The starting design is a 72-residue minibinder that lays two helices against a mostly helical face of its target, a DUF1572 domain-containing protein from Flavobacteriaceae.

Starting design: MSYAEWLKEEYDELDDFPGSLLSFLEGMIAKPEADNKGGDPHGQDMLDYTKEKRDELKVFMADLKAWYEKNS

Target: MNYSNLIANHLNQVYFGGNWTASNLMAVLDDVSLDKASTKVKDLNTILALSFHIHYYLKGTMDGIKNGELTIRDKFSFDHPTLSTESDWQDFKNTMWAEAKEFILLIEKLDDQLLHSDFIDKKYGSYYRNLMGIIEHTHYHLGQIVVLKKMIDFA

Backbone model:
Amino acid sequence: MNYSNLIANHLNQVYFGGNWTASNLMAVLDDVSLDKASTKVKDLNTILALSFHIHYYLKGTMDGIKNGELTIRDKFSFDHPTLSTESDWQDFKNTMWAEAKEFILLIEKLDDQLLHSDFIDKKYGSYYRNLMGIIEHTHYHLGQIVVLKKMIDFA
Amino acid sequence: MSYAEWLKEEYDELDDFPGSLLSFLEGMIAKPEADNKGGDPHGQDMLDYTKEKRDELKVFMADLKAWYEKNS
């Protein structure tokens, strides 16, 4: 049984696509300009803020696996930089993709026995619960990005 | 595009994402039940957690459907 491979494979599908749907994070953001990504709709987070938020937790979890420390804090999870150019936006997305691919490869190599172990500290739960949390978190916010994209296009 | 057309596209897109996650969670549940025969405490804890999340997701999907039907 290889839970780590199943988790890694599903994350790859959520980010980059696969056999089940056309809706994946990379494809959804591919036709989103910086102007759209920065568009504020009422009190909702922007597409840029949500993209940063998704990545913030993936990166924090990956660093936790690699370094044994969880240094991210929820209050900073939407503190994205101000992006001035379309090139800045493309660089931001390319960093997201590169680091998501690194994370997926890291998960593929995890021993399944590690998945029931405490992730850094008992208070953070198991590796399994944290990795499943990343999947659930990414799905939830991908849904929000898709909704925002349609709202902006409607207006 | 009318509001009604927009709302239908919204629902179809929102339903697609939890459907994909549901399929993944069901796969994670089915594999351990077939492979482990249900004796390993660590495998059982992961299975129980995954079933809890699957059940929570089904409640969310039912709520989303009810919201759409009320507002369409």

The binder's first helix supplies most of the interface. Its early residues lie by target V147, K150 and F154, its F17 and L21 cover the stretch from target E136 to V146, and its F24 and M28 meet a hydrophobic patch that includes target Y3, L6, I7 and M132. The second helix rests by target Y128 and R129. All structures and effects on binding here are computed, so they are plausible estimates and not measurements.

Each candidate is made from the incumbent, the best design so far, and compared with it. Mutations always refer to the binder.

How does D16L/M28L compare with the starting design?

Result: It ranks about the same, so the start remains the incumbent. Binder D16 only grazes target T21 and S23, and leucine there finds no lasting partner. Binder L28 keeps target Y3 and L6 but trades I7 and Y128 for M132, while binder M46 picks up target H116. One medium-sized hydrophobic side chain seems able to replace another at 28.

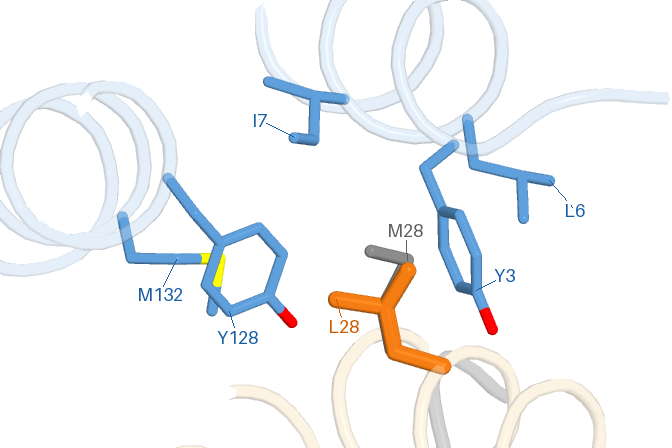
M28L beside target Y3, L6, I7, Y128 and M132, with the old side chain gray, the new one orange and target residues blue. Dashes in these pictures mark polar contacts in a single prediction; the text goes by what most predictions agree on, which may be fewer bonds.

What does M1I/Y49N do?

Result: The candidate ranks worse and is dropped. In the incumbent, binder M1 touches target F154, and binder Y49 lies across target Y128, R129 and M132. The candidate cannot be placed reliably, so its contacts are unknown. Losing the broad tyrosine ring is a plausible cause, though M1I may contribute.

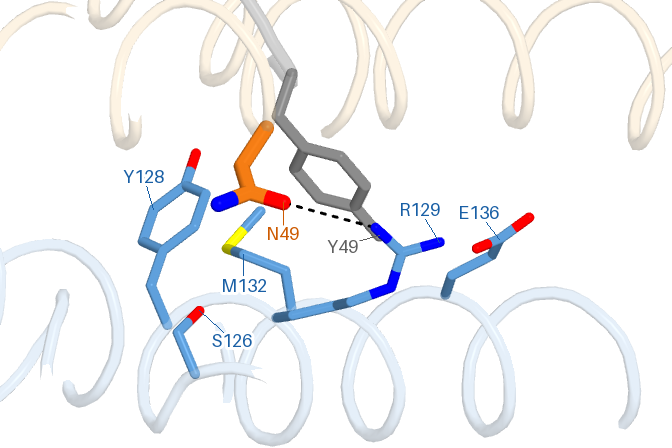
Y49N near target Y128, R129, M132 and E136.

Where does M28V rank?

Result: Level with the incumbent, which stays. Of methionine's four target partners, the shorter valine keeps only Y3. Binder F24 now reaches target L6 and binder F17 gains a backbone hydrogen bond to target H139, while binder K53 leaves target E136. The gains may offset the losses.

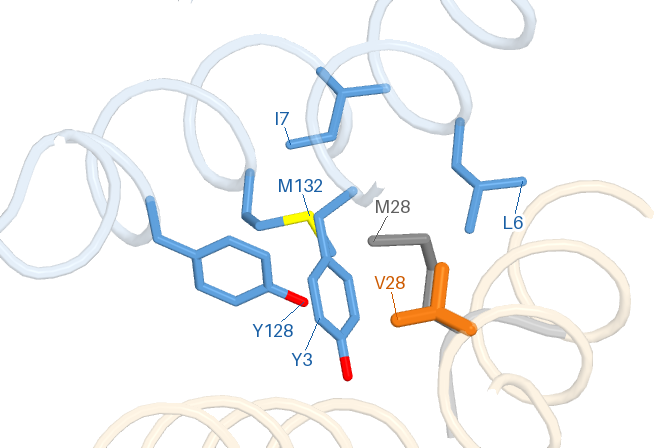
M28V among target Y3, L6, I7, Y128 and M132.

How does L21I fare?

Result: It ranks lower and is not kept. Binder L21 rests against target E136 and H139, whereas the isoleucine version has no dependable placement. The two side chains match in size and are both hydrophobic, so shape is the likely issue: branching next to the backbone may fit this spot poorly.

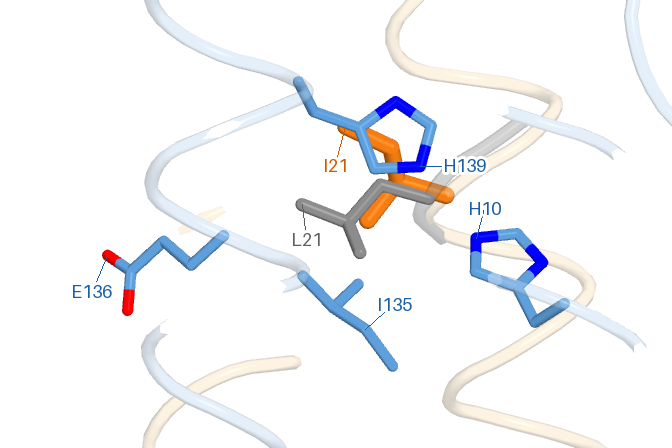
L21I with target H10, I135, E136 and H139.

What follows from W6L/E13Q?

Result: The ranking is essentially unchanged, and the incumbent stands. Position 6 gives up target F154 and only brushes K150. Binder Q13 keeps target V146 but loses K150, whose positive charge suits glutamate. The contacts do not explain why these losses cost so little.

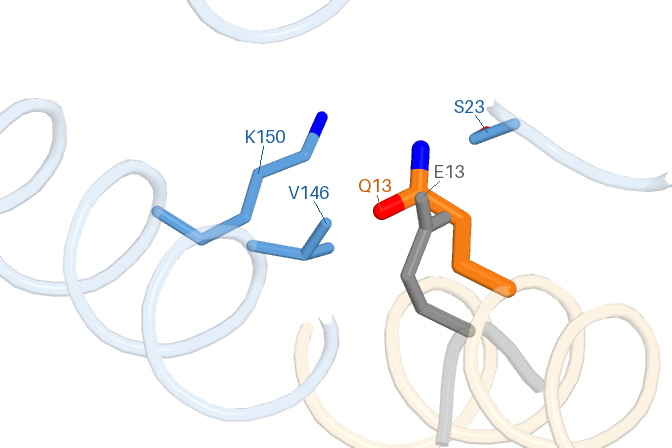
E13Q beside target S23, V146 and K150.

What is the effect of F17L/M28Q?

Result: This pair ranks worse and is set aside. Binder F17 covers target S23, L142, G143 and V146, and binder M28 sits on the hydrophobic patch. No trustworthy arrangement emerges with both replaced. A polar glutamine may suit the patch badly, or leucine may fit poorly at 17; the candidate cannot separate the two.

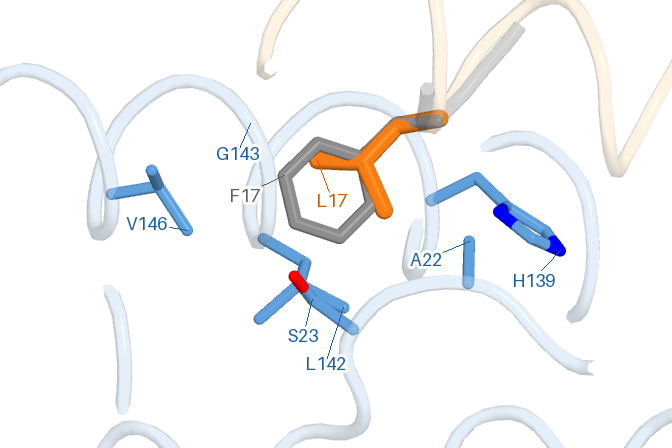
F17L among target S23, H139, L142, G143 and V146.

How does Y3W/E10L compare?

Result: It ranks far better and becomes the incumbent. Binder Y3 hardly reaches target F154, whereas W3 lies against target K42 and M151. Position 10 moves from target V147 to G143 as the binder shifts. Binder W6 gains target V147, binder E13 trades target K150 for G143, and binder L14 and F17 lose target V147 and S23 respectively. Leucine plausibly suits this nonpolar stretch better than a charged glutamate, but neither mutation is tested alone.

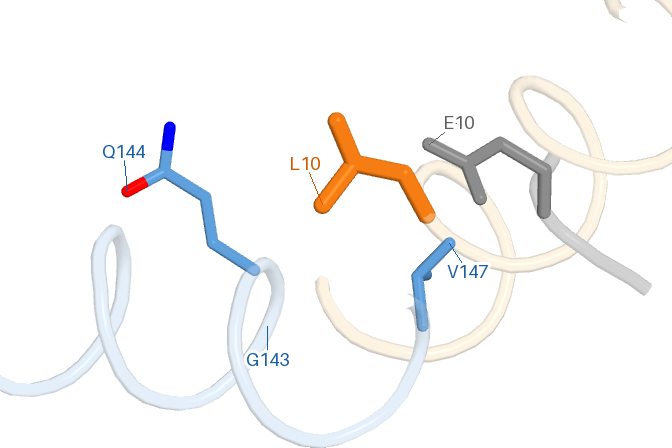
E10L near target G143, Q144 and V147, with the old binder laid onto the new pose.

What happens with M28W?

Result: The candidate ranks far lower and is discarded. Methionine fits against target Y3, L6, I7 and Y128, but with tryptophan the binder's position becomes uncertain. Since leucine and valine are tolerated here, the large, rigid ring is probably too bulky.

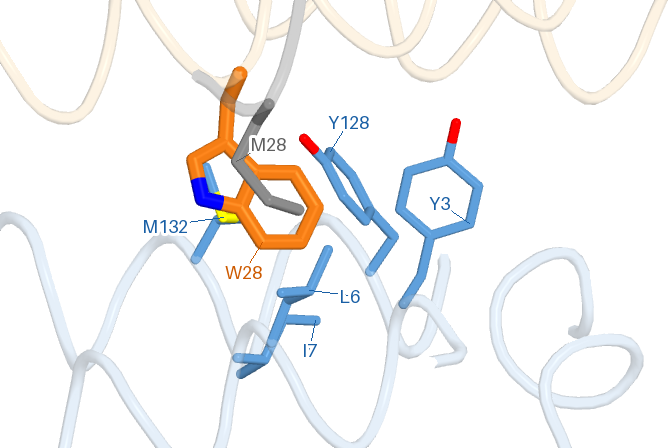
M28W with target Y3, L6, I7, Y128 and M132.

Where does F24Y/M46K rank?

Result: Far lower, so the incumbent stays. Binder F24 nestles among target I7, H10, M132 and I135, and binder M46 lies on target Y3 and Y128. The candidate yields no reliable complex. Adding a hydroxyl to one largely nonpolar contact and a charge to another could be costly at either site.

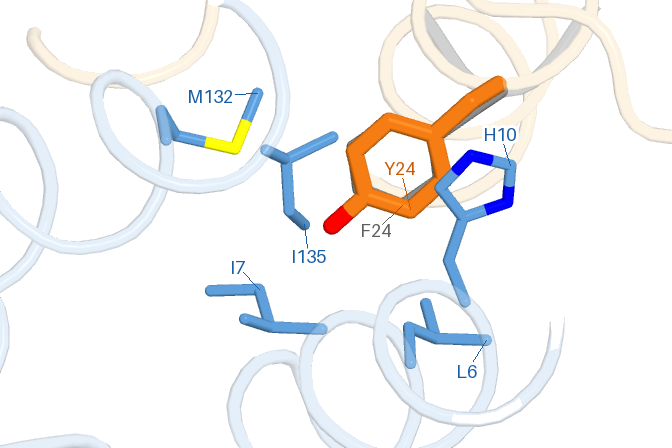
F24Y among target I7, H10, M132 and I135, with the variant laid onto the earlier design's pose.

How does F24V/Y49D fare?

Result: It ranks far worse, and neither mutation is kept. Binder F24 loses the ring that fills its hydrophobic site, and binder Y49 loses the ring that meets target Y128 and R129. With no credible placement, new contacts cannot be read. Aspartate might in principle pair with target R129, but lost aromatic surface probably outweighs any such attraction.

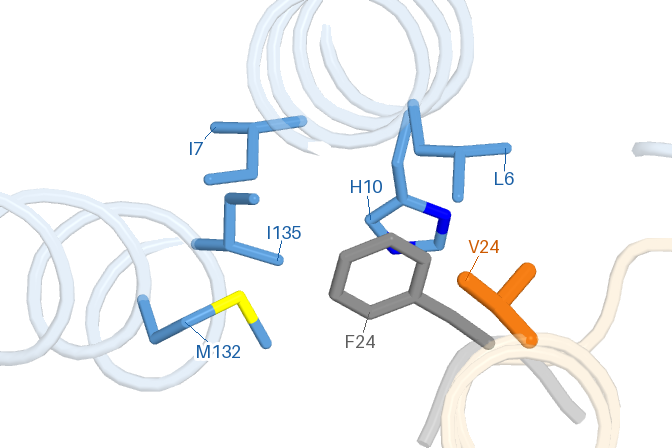
F24V beside target I7, H10, M132 and I135.

What comes of W3Y/P32L?

Result: This candidate ranks far higher and takes over, leaving an incumbent that differs from the start by E10L/P32L. The restored binder Y3 gives up target K42 and M151 and again just skims F154. Binder L32 touches target Y3, as proline does. The binder shifts again: its W6 leaves target V147 and hydrogen-bonds to the backbone of target K150, its L10 moves onto target V147 and K150, and both its L10 and E13 leave target G143.

Proline lacks the backbone NH that a helix uses for hydrogen bonding, so replacing it may steady the first helix. That remains an inference, because the reversion at 3 comes with it.

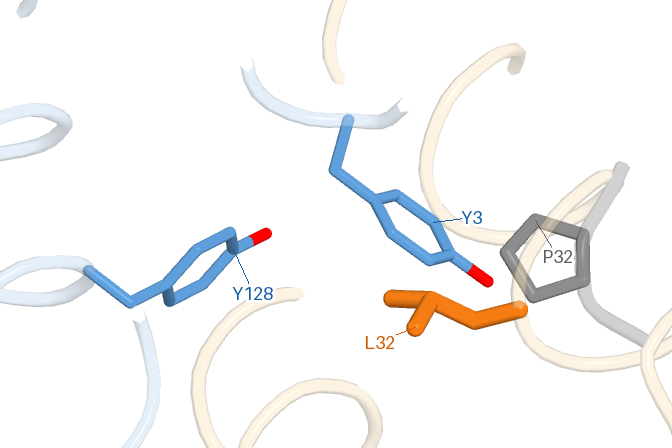
P32L near target Y3 and Y128.

What does E9W/M28W do on this background?

Result: It ranks far worse and is not adopted. Binder W9 leans on target K150, which E9 scarcely reaches. Binder W28 keeps target Y3, L6 and Y128, adding I7 and a hydrogen bond to Y128, and binder E13 gains target K150. However, binder L14 loses target G143, binder F24 loses target I7, and binder K31 loses its hydrogen bond to the backbone of target M1. Tryptophan at 28 may gain contacts at its neighbours' expense, consistent with its earlier showing alone, though E9W could also matter.

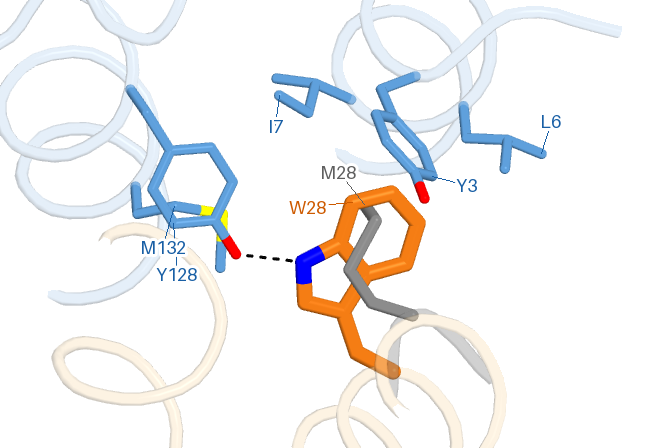
M28W amid target Y3, L6, I7, Y128 and M132.

How does D45L compare?

Result: The two designs rank about equally, and D45 stays. Its salt bridge to target R129 disappears, and leucine makes no consistent contact in return. The bridge seems to add little, as is common for charge pairs exposed to water.

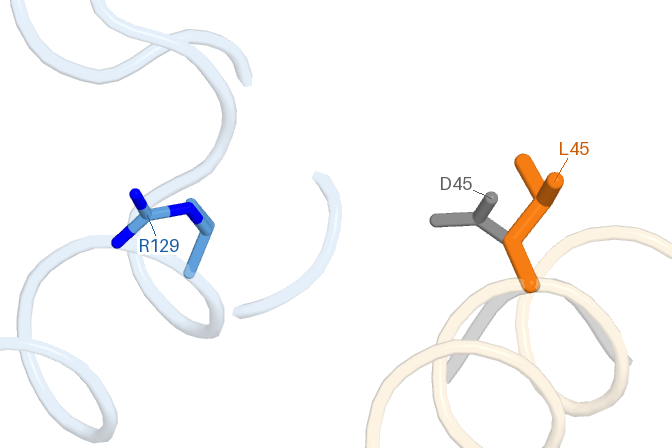
D45L beside target R129.

What is the effect of W6F/L25Y?

Result: The ranking hardly moves, so the incumbent is retained. Binder F6 still meets target K150, M151 and F154 but lacks tryptophan's hydrogen bond to the K150 backbone. Binder Y25 settles against target M132, which L25 only grazes. Both mutations may be neutral, or a loss and a gain may cancel.

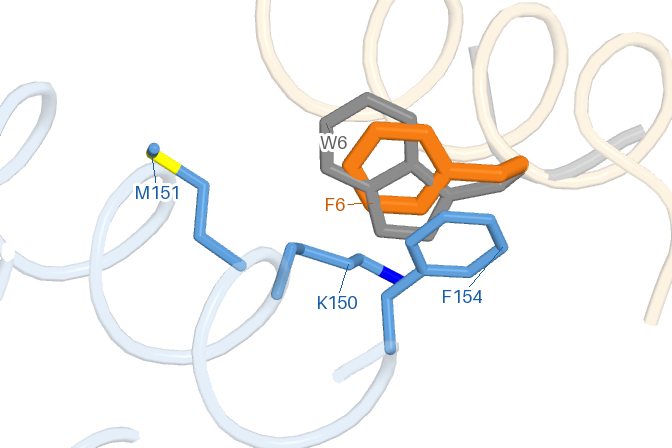
W6F with target K150, M151 and F154.

Where does W6E/F24L rank?

Result: Lower than the incumbent, which carries on. Binder E6 retains target F154 but loses K150, M151 and the backbone hydrogen bond. Binder L24 keeps target H10 and I135 but no longer reaches I7 or M132. Both sites lose an aromatic ring and some packing, so either could account for the drop.

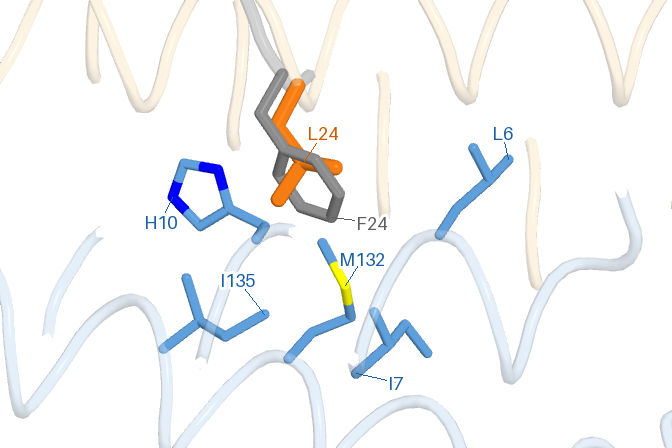
F24L among target I7, H10, M132 and I135.

What happens with F17I?

Result: It ranks better and becomes the incumbent. Binder I17 keeps target S23, L142 and V146, gives up G143, and adds both packing and a backbone hydrogen bond with H139. Nearby, binder E13 gains target S23 and K150, and binder D16 gains target T21. This single mutation earns the credit, perhaps because its compact shape lets the helix settle closer. Leucine here appears only alongside M28Q, so whether it could do the same is unresolved.

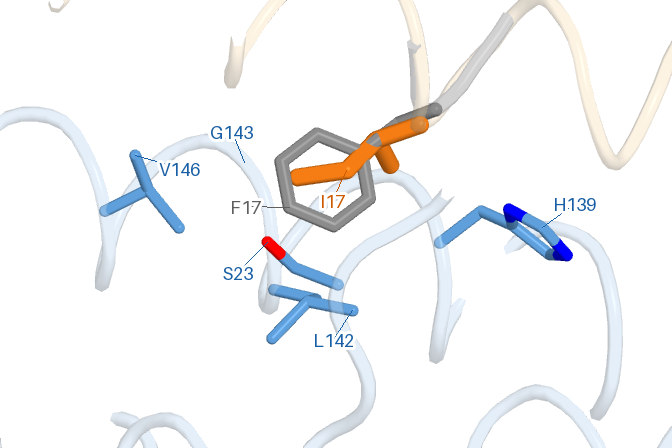
F17I beside target S23, H139, L142, G143 and V146.

The best design overall is E10L/F17I/P32L, which ranks far better than the start and has a confidently predicted interface.

Final design: MSYAEWLKELYDELDDIPGSLLSFLEGMIAKLEADNKGGDPHGQDMLDYTKEKRDELKVFMADLKAWYEKNS

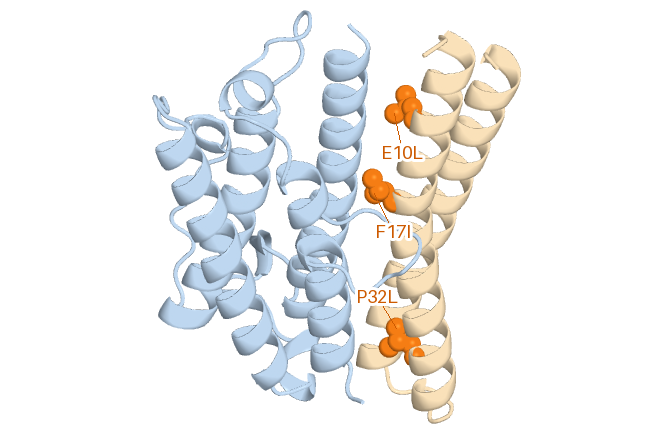
The whole final complex, with the target pale blue, the binder pale orange and the side chains that differ from the start as orange spheres.

For this target, the predictions favor a long helix with a hydrophobic face whose side chains are sized to each site. At one end, they favor an aromatic residue at binder 6 against target K150, M151 and F154, although leucine is tolerated in the starting background. Leucines at binder 10 and 14 cover target V147. In the middle, around target H139, isoleucine is preferred to phenylalanine at binder 17, and leucine to isoleucine at 21.

Further along, the favored pattern has phenylalanine at binder 24 against target I7, H10, M132 and I135, a modest hydrophobic side chain at 28, and leucine in place of proline at 32. On the second helix, it keeps binder M46 and Y49 around target Y128, while the salt bridge from binder 45 appears dispensable. The evidence for positions 6, 10, 24, 32, 46 and 49 comes from paired mutations, and that for 14 from contacts alone.

The predictions disfavor tryptophan at 28 and, less certainly, shrinking the rings at 24 and 49 or adding polar groups to the hydrophobic face. Extra contacts at one position do not ensure stronger predicted binding if neighbouring residues lose theirs.